Engineer: The target is an archaeal DUF3800 domain-containing protein: MLKYLYIDESGDLGFSRGSSEVLVISALLVNDQKRLDRIIKNLRRHKHKSDLEGATELKANRSSPALRKSVIGKLNEIEDAQAFHIILVKERLRNEDLKDHKDKLYNYMRGILAYGIVIDNHDLEVRIDKSKGKQFLLDDFNRYFENHIRENSSIGRLSIYHSSSESFSGIQFADFLAWSVFQKYNWYNCEYTNLFNFENSYNIFPSREEDKTKWC

The starting minibinder is: SLESQMATASDSLFFASFFDGEGRRFILEATRRLADRLARDAAAAGQDTAEVRDFVAYIRRGIRELE

Modelled complex:
Amino acid sequence: MLKYLYIDESGDLGFSRGSSEVLVISALLVNDQKRLDRIIKNLRRHKHKSDLEGATELKANRSSPALRKSVIGKLNEIEDAQAFHIILVKERLRNEDLKDHKDKLYNYMRGILAYGIVIDNHDLEVRIDKSKGKQFLLDDFNRYFENHIRENSSIGRLSIYHSSSESFSGIQFADFLAWSVFQKYNWYNCEYTNLFNFENSYNIFPSREEDKTKWC
Amino acid sequence: SLESQMATASDSLFFASFFDGEGRRFILEATRRLADRLARDAAAAGQDTAEVRDFVAYIRRGIRELE
């Protein structure tokens, strides 16, 4: 049996004063990727047609609140949908030397996301937003991800693709997930995460006891 | 491959050294699991060589030093 995992991120890798406070990496796991395509097609043809006229893809940061809520509402209807999030809290990373390894850290953290995913007796197709195009960094990610996910899961065939969000609806949904989680942890705005009704797993890294009450 | 697993465990141990507290503990546990899986996979493949045993011991020593 084949499952589909779609990964995107929100925030930046910077540690400067102008950088985001967190980096969020979100993954959406579904059984039926074609259902995601049908949802996007329906949103473009009906309720949100005027908003999406001319858009080559849906992006949360360029969407109205109504569209964002519609996307989340459609995900809530998918019984098998599961989401996994890692939230890197940059102020908790105080080692100056770590900043010299940002690209490798980025791929390591994307791979750590796999550590929390448990999938047994399935083949897995992974699609990740193709944002940078640095091939040697992609190889590091594939190695990290495969080794971490196989530690906690019984996976048969594993296929990892770095793909355009314009070509894959699942990556567009992952964008909305990552953006919504970013609103909570970077801006203390739970409006969108409060709408989530599918299963979610959150890994706040590095964790602290205050996390239970720090964010809304 | 065993080579891929060894490289991943090395990188994981390296990154653990840059954190403290719960962050370090998390990465060290992930590193320990990688080393344990490497040992199991090598044994299952009939490839539990001195090189693999020495590498696993090296990773486990590194974990103890950072704990």

Analyst: All structures and binding outcomes here are computed, with no measured affinities behind them.

Engineer: What does p.Ser4Thr + p.Phe18Asp do to the binder?

Analyst: It scores far below the start, with no reliable pose. In the binder's first helix, Ser4 hydrogen-bonds to target Asn147, and Phe18 lies against target Asn95, Asp97 and Leu98. Trading that ring for an acid beside Asp97 may cost packing and add repulsion, though neither swap is isolated.

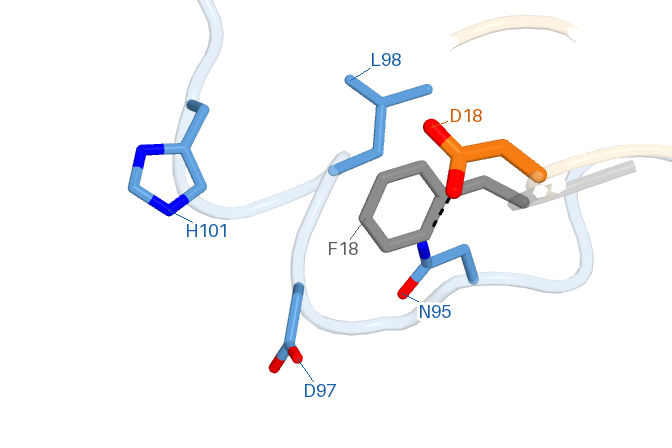
Binder p.Phe18Asp near target Asn95, Asp97 and Leu98, with the old side chain gray, the new one orange and target residues blue. Only one of the repeated predictions is pictured each time, with dashes for its possible hydrogen bonds; a bond that most other predictions lack is treated as absent in the text.

Engineer: And p.Glu22Tyr + p.Leu34Tyr, in the second helix?

Analyst: The modelled interface deteriorates. Tyr22 rests on target Ser207, while Tyr34 keeps leucine's contacts with target Asn147 and His148 and hydrogen-bonds to the latter. However, binder Thr8 and Arg37 lose packing, perhaps because the added bulk shifts the helices.

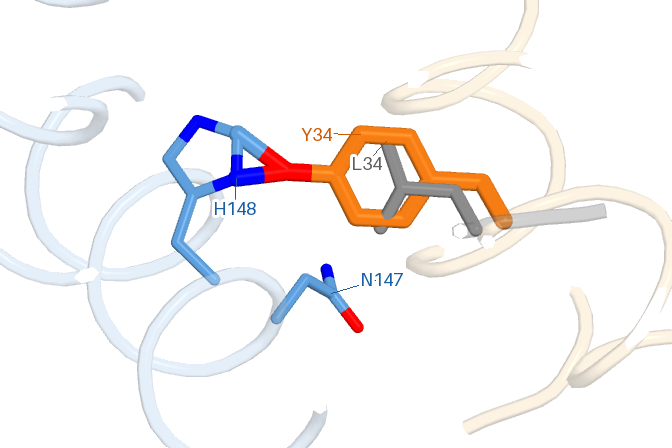
Binder p.Leu34Tyr beside target Asn147 and His148.

Engineer: What about p.Glu22Pro + p.Leu34Arg?

Analyst: That is predicted to impair binding. Arg34 gains a salt bridge to target Glu151 but leaves His148, and binder Arg24 ends up near the similarly charged target Arg94. Pro22, like the glutamate, only grazes the target, but it could strain its helix.

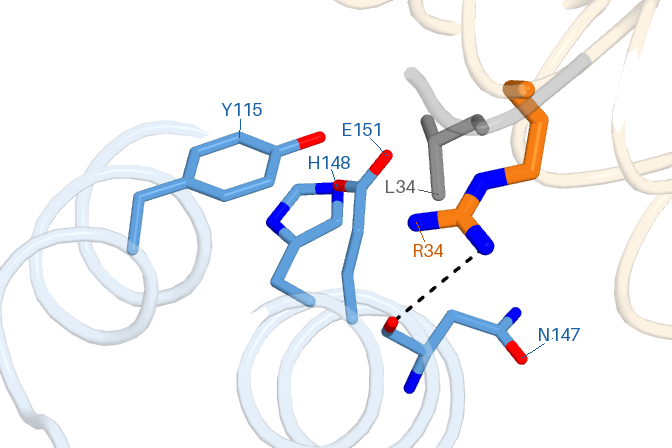
Binder p.Leu34Arg with target Asn147, His148 and Glu151.

Engineer: How does p.Phe14Pro + p.Asp20Glu fare?

Analyst: It scores below the start. Binder position 14 loses its contact with target His101, and proline, lacking a backbone hydrogen-bond donor, probably disturbs the first helix. Glu20, in the binder's loop, merely brushes target Arg94.

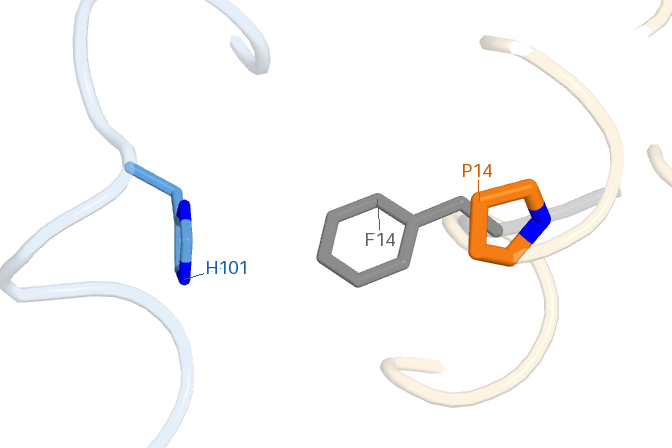
Binder p.Phe14Pro near target His101.

Engineer: And p.Asp11Glu + p.Arg33Lys?

Analyst: These are expected to hurt. Binder Glu11 keeps aspartate's salt bridges to target Lys104 and Arg143 and its hydrogen bond to Tyr144, but approaches the acidic Asp140. Lys33 preserves arginine's contacts with target Tyr115 and Glu151. Repulsion may contribute, but such similar contacts explain little.

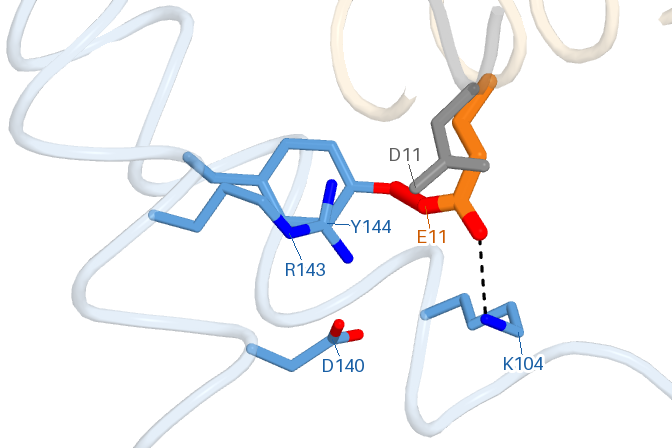
Binder p.Asp11Glu among target Lys104, Asp140, Arg143 and Tyr144.

Engineer: What follows from p.Asp11Asn + p.Phe19Tyr?

Analyst: The modelled interface deteriorates sharply, leaving no dependable pose. Asn11 lacks the charge for aspartate's salt bridges. The binder loop's Phe19 sits among target Leu93, Leu98, Phe205 and Pro206, a greasy patch that may not accommodate a hydroxyl. Either swap could be responsible.

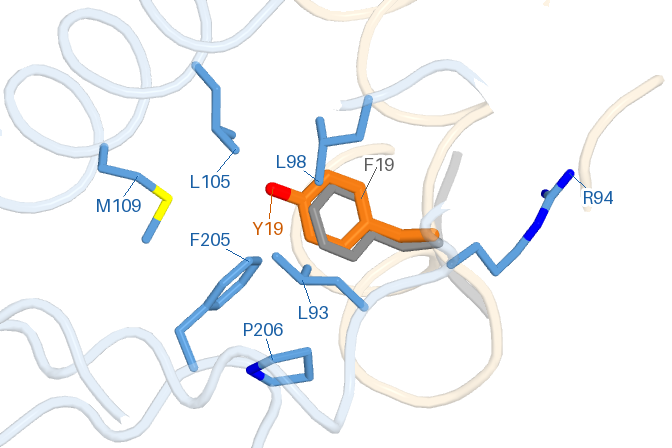
Binder p.Phe19Tyr amid target Leu93, Leu98, Phe205 and Pro206.

Engineer: How about p.Phe15Glu + p.Arg33Gln?

Analyst: The variant scores far below the start, and its placement is uncertain. It gives up the ring that binder Phe15 sets against target Leu98, Lys104, Leu105 and Tyr108, along with Arg33's positive charge near target Glu151. The two effects cannot be separated.

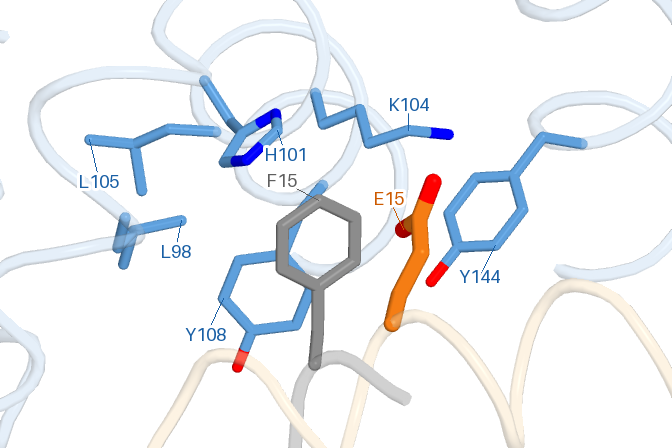
Binder p.Phe15Glu near target Leu98, Lys104, Leu105 and Tyr108.

Engineer: And p.Glu22Gly + p.Phe26Leu?

Analyst: They are predicted to impair binding severely. Leu26 retains phenylalanine's contacts with target Ile112 and Phe205 and adds Tyr115, while Gly22's backbone hydrogen-bonds to target Ser207. Those contacts don't explain the drop. Leucine may fill the space less well, or glycine may loosen the second helix.

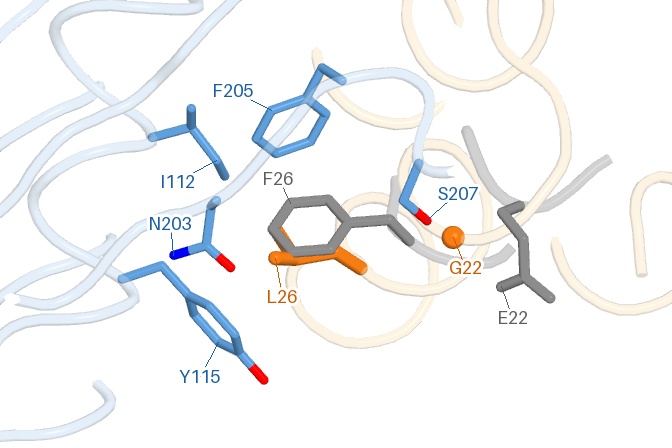
Binder p.Phe26Leu + p.Glu22Gly with target Ile112, Tyr115, Phe205 and Ser207.

Engineer: What does p.Ala30Val + p.Ile63Val do?

Analyst: The modelled interface improves, making this the incumbent. Val30 meets target Tyr115 as alanine does, plausibly more snugly, and nearby binder Arg33 gains a salt bridge and a backbone hydrogen bond to target Glu151. Position 63, in the third helix, has no stable target contact with either residue, though an indirect contribution is possible.

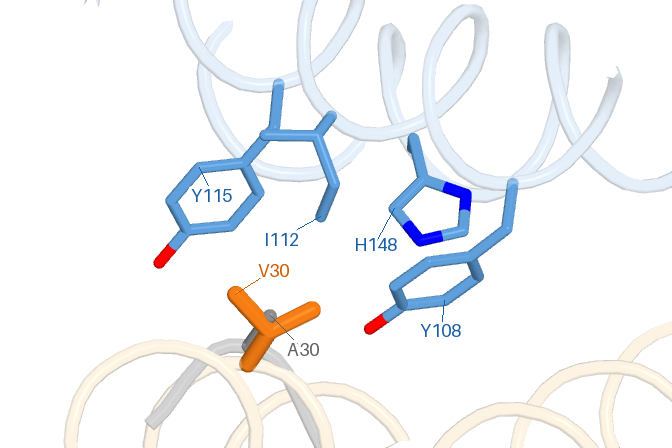
Binder p.Ala30Val near target Tyr108, Ile112, Tyr115 and His148.

Engineer: On that background, what about p.Ala7Glu + p.Asp20Glu?

Analyst: It scores about level with the incumbent, so neither swap is kept. Glu7 turns a glancing contact with target Arg143 into a salt bridge, and Glu20 adds one to its packing on target Arg94. Exposed charge pairs may barely repay the cost of displacing water.

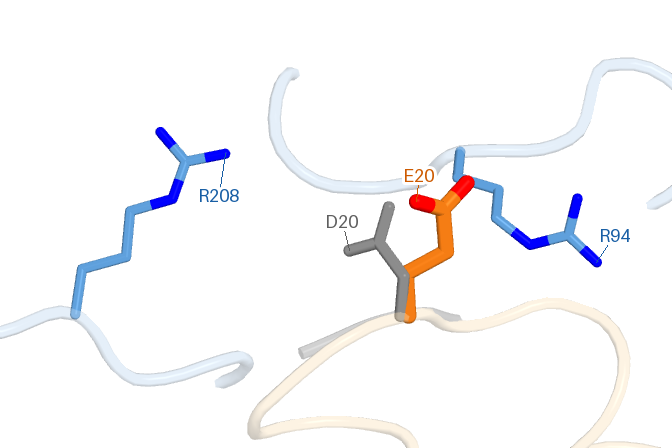
Binder p.Asp20Glu near target Arg94 and Arg208.

Engineer: And p.Ser4Thr + p.Phe15Tyr?

Analyst: These are expected to hurt badly. Thr4 loses serine's side-chain hydrogen bond to target Asn147. Tyr15 bonds to the backbone of target Leu105 but loses Leu98. Both variants carrying Thr4 fall steeply, which casts suspicion on it without isolating it.

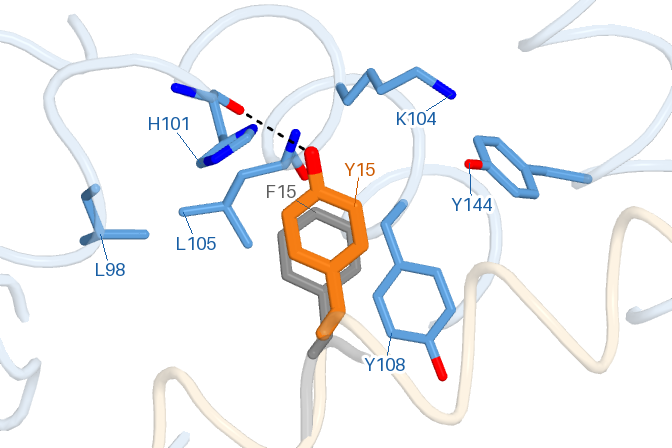
Binder p.Phe15Tyr with target Leu98, Leu105 and Tyr108.

Engineer: How does p.Phe26Asn + p.Arg33Tyr compare?

Analyst: It scores far below the incumbent and yields no trustworthy pose. Asn26 is small and polar where phenylalanine covers target Ile112, Tyr115 and Phe205. Tyr33 cannot supply arginine's salt bridge to target Glu151. Both changes plausibly undermine the second helix's hold.

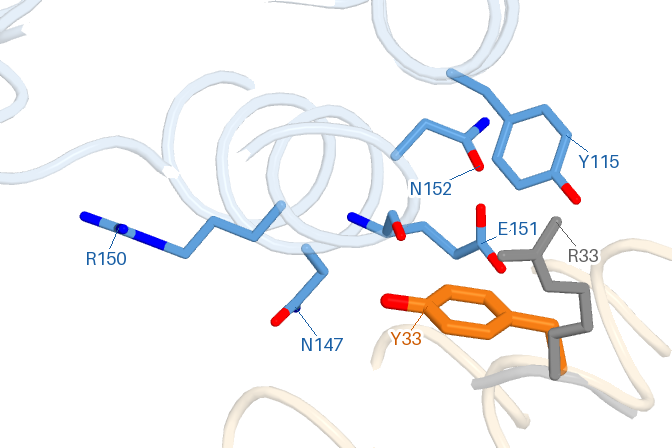
Binder p.Arg33Tyr near target Tyr115, Glu151 and Asn152.

Engineer: What about p.Asp11Trp + p.Phe18Trp?

Analyst: The modelled interface deteriorates greatly. Trp11 still touches target Lys104 and Tyr144, but without aspartate's salt bridge and hydrogen bond. Trp18 exchanges target Asp97 for His101 and Leu105, and binder Phe15 loses target Leu98. The large rings may crowd this face of the helix.

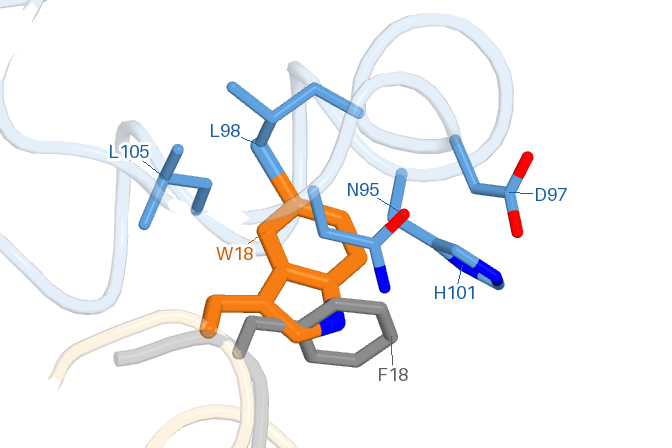
Binder p.Phe18Trp among target Asn95, Asp97, Leu98, His101 and Leu105.

Engineer: And p.Ala7Glu + p.Phe15Asn?

Analyst: The pair is predicted to improve binding and becomes the incumbent. Glu7 forms a salt bridge with target Arg143, despite nearby Asp140. Of phenylalanine's partners, Asn15 keeps only target Tyr108, which binder Asp11 and Phe14 now also touch, while Asp11 loses its bonds to target Lys104 and Tyr144. The smaller residue may let the helix reseat. Glu7 brings no gain alongside Glu20, hinting that position 15 matters here.

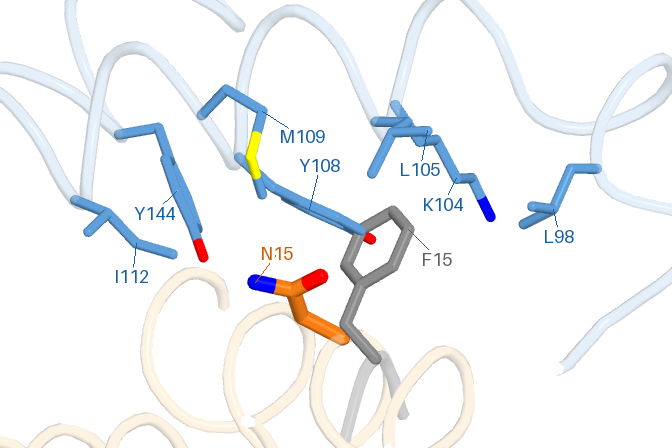
Binder p.Phe15Asn near target Leu98, Lys104, Leu105 and Tyr108.

Engineer: From there, what does p.Asn15Glu + p.Phe18Tyr do?

Analyst: It scores above the incumbent and replaces it. Glu15 stays against target Tyr108 and adds a hydrogen bond to Tyr144. Tyr18 keeps target Leu98 and Tyr108, trading His101 and a backbone bond with Arg94 for Asn95 and Asp97, a polar edge that may suit its hydroxyl. So Glu15 can fit, and its earlier poor showing may reflect Gln33 or the different background.

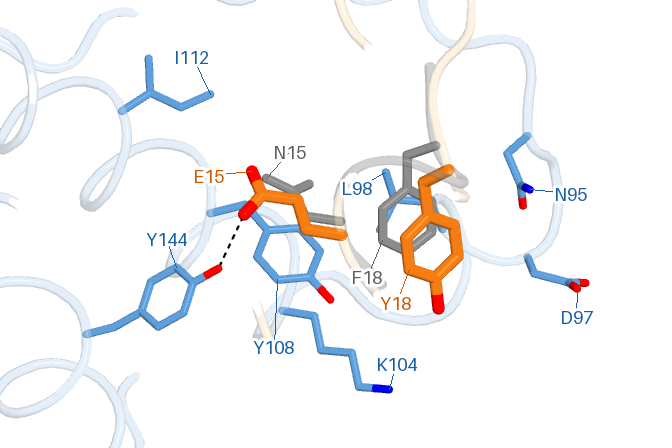
Binder p.Phe18Tyr + p.Asn15Glu with target Asn95, Asp97, Leu98, Tyr108 and Tyr144.

Engineer: How about p.Gln5Thr + p.Leu34Asn?

Analyst: That is expected to hurt heavily, and no convincing pose emerges. Binder Gln5 only skims target Asn147, whereas Leu34 nestles against Asn147 and Glu151. Losing that nonpolar packing seems the likelier cause, although both new residues also favor helices less.

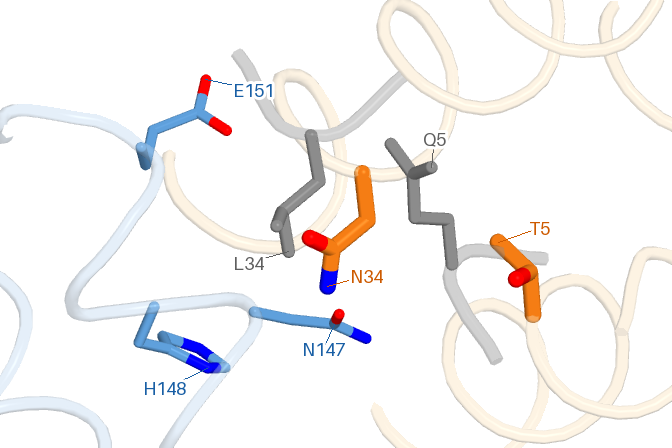
Binder p.Leu34Asn + p.Gln5Thr near target Asn147, His148 and Glu151.

Engineer: And p.Glu15Phe + p.Val30Asn?

Analyst: The variant scores far below the incumbent. Phe15 regains target Leu98, Lys104 and Leu105 but forfeits the hydrogen bond to Tyr144. Asn30 leaves target Tyr115 to hydrogen-bond with Tyr108 and His148. Since Phe15 is tolerated in earlier designs, a polar group replacing valine's packing is a reasonable suspect.

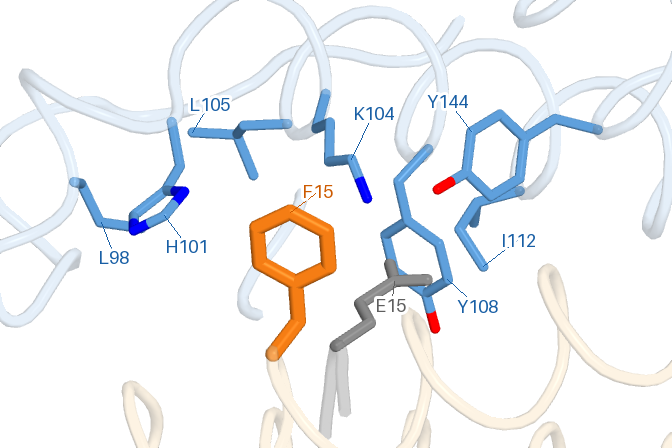
Binder p.Glu15Phe among target Leu98, Lys104, Leu105, Tyr108 and Tyr144.

Engineer: Which design comes out best overall?

Analyst: The one carrying p.Ala7Glu + p.Phe15Glu + p.Phe18Tyr + p.Ala30Val + p.Ile63Val. It scores far above the start, with a confidently predicted interface: SLESQMETASDSLFEASYFDGEGRRFILEVTRRLADRLARDAAAAGQDTAEVRDFVAYIRRGVRELE

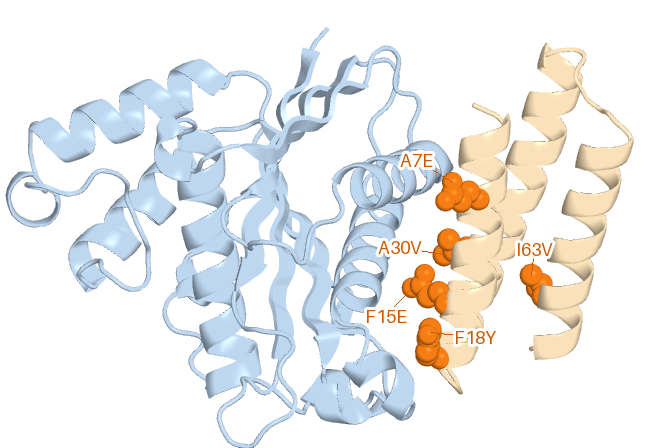
The final complex, with the target pale blue, the binder pale orange and side chains differing from the start as orange spheres.

Engineer: What does this target want from a binder?

Analyst: The predictions favor a hydrophobic center with polar flanks, though paired swaps leave individual preferences tentative. Binder Phe19, Phe26, Ile27 and Val30 cover target Leu93, Leu98, Ile112, Tyr115 and Phe205, with Tyr18 at the edge near Asn95 and Asp97.

Along the first helix, they favor small hydrogen-bonding residues, Ser4 and Thr8, facing target Asn147, and acidic Glu7 and Asp11 facing Arg143. Glu15 bridges target Tyr108 and Tyr144, so an aromatic ring is unnecessary there. On the second helix, Arg33 and Arg37 pair with target Glu151, and Leu34 packs between them.

They argue against proline or glycine in the helices, polar replacements at binder positions 19, 26, 30 and 34, tryptophans at 11 and 18 together, and giving up Ser4, Asp11 or Arg33. Extra hydrogen bonds or salt bridges alone do not reliably improve predicted binding.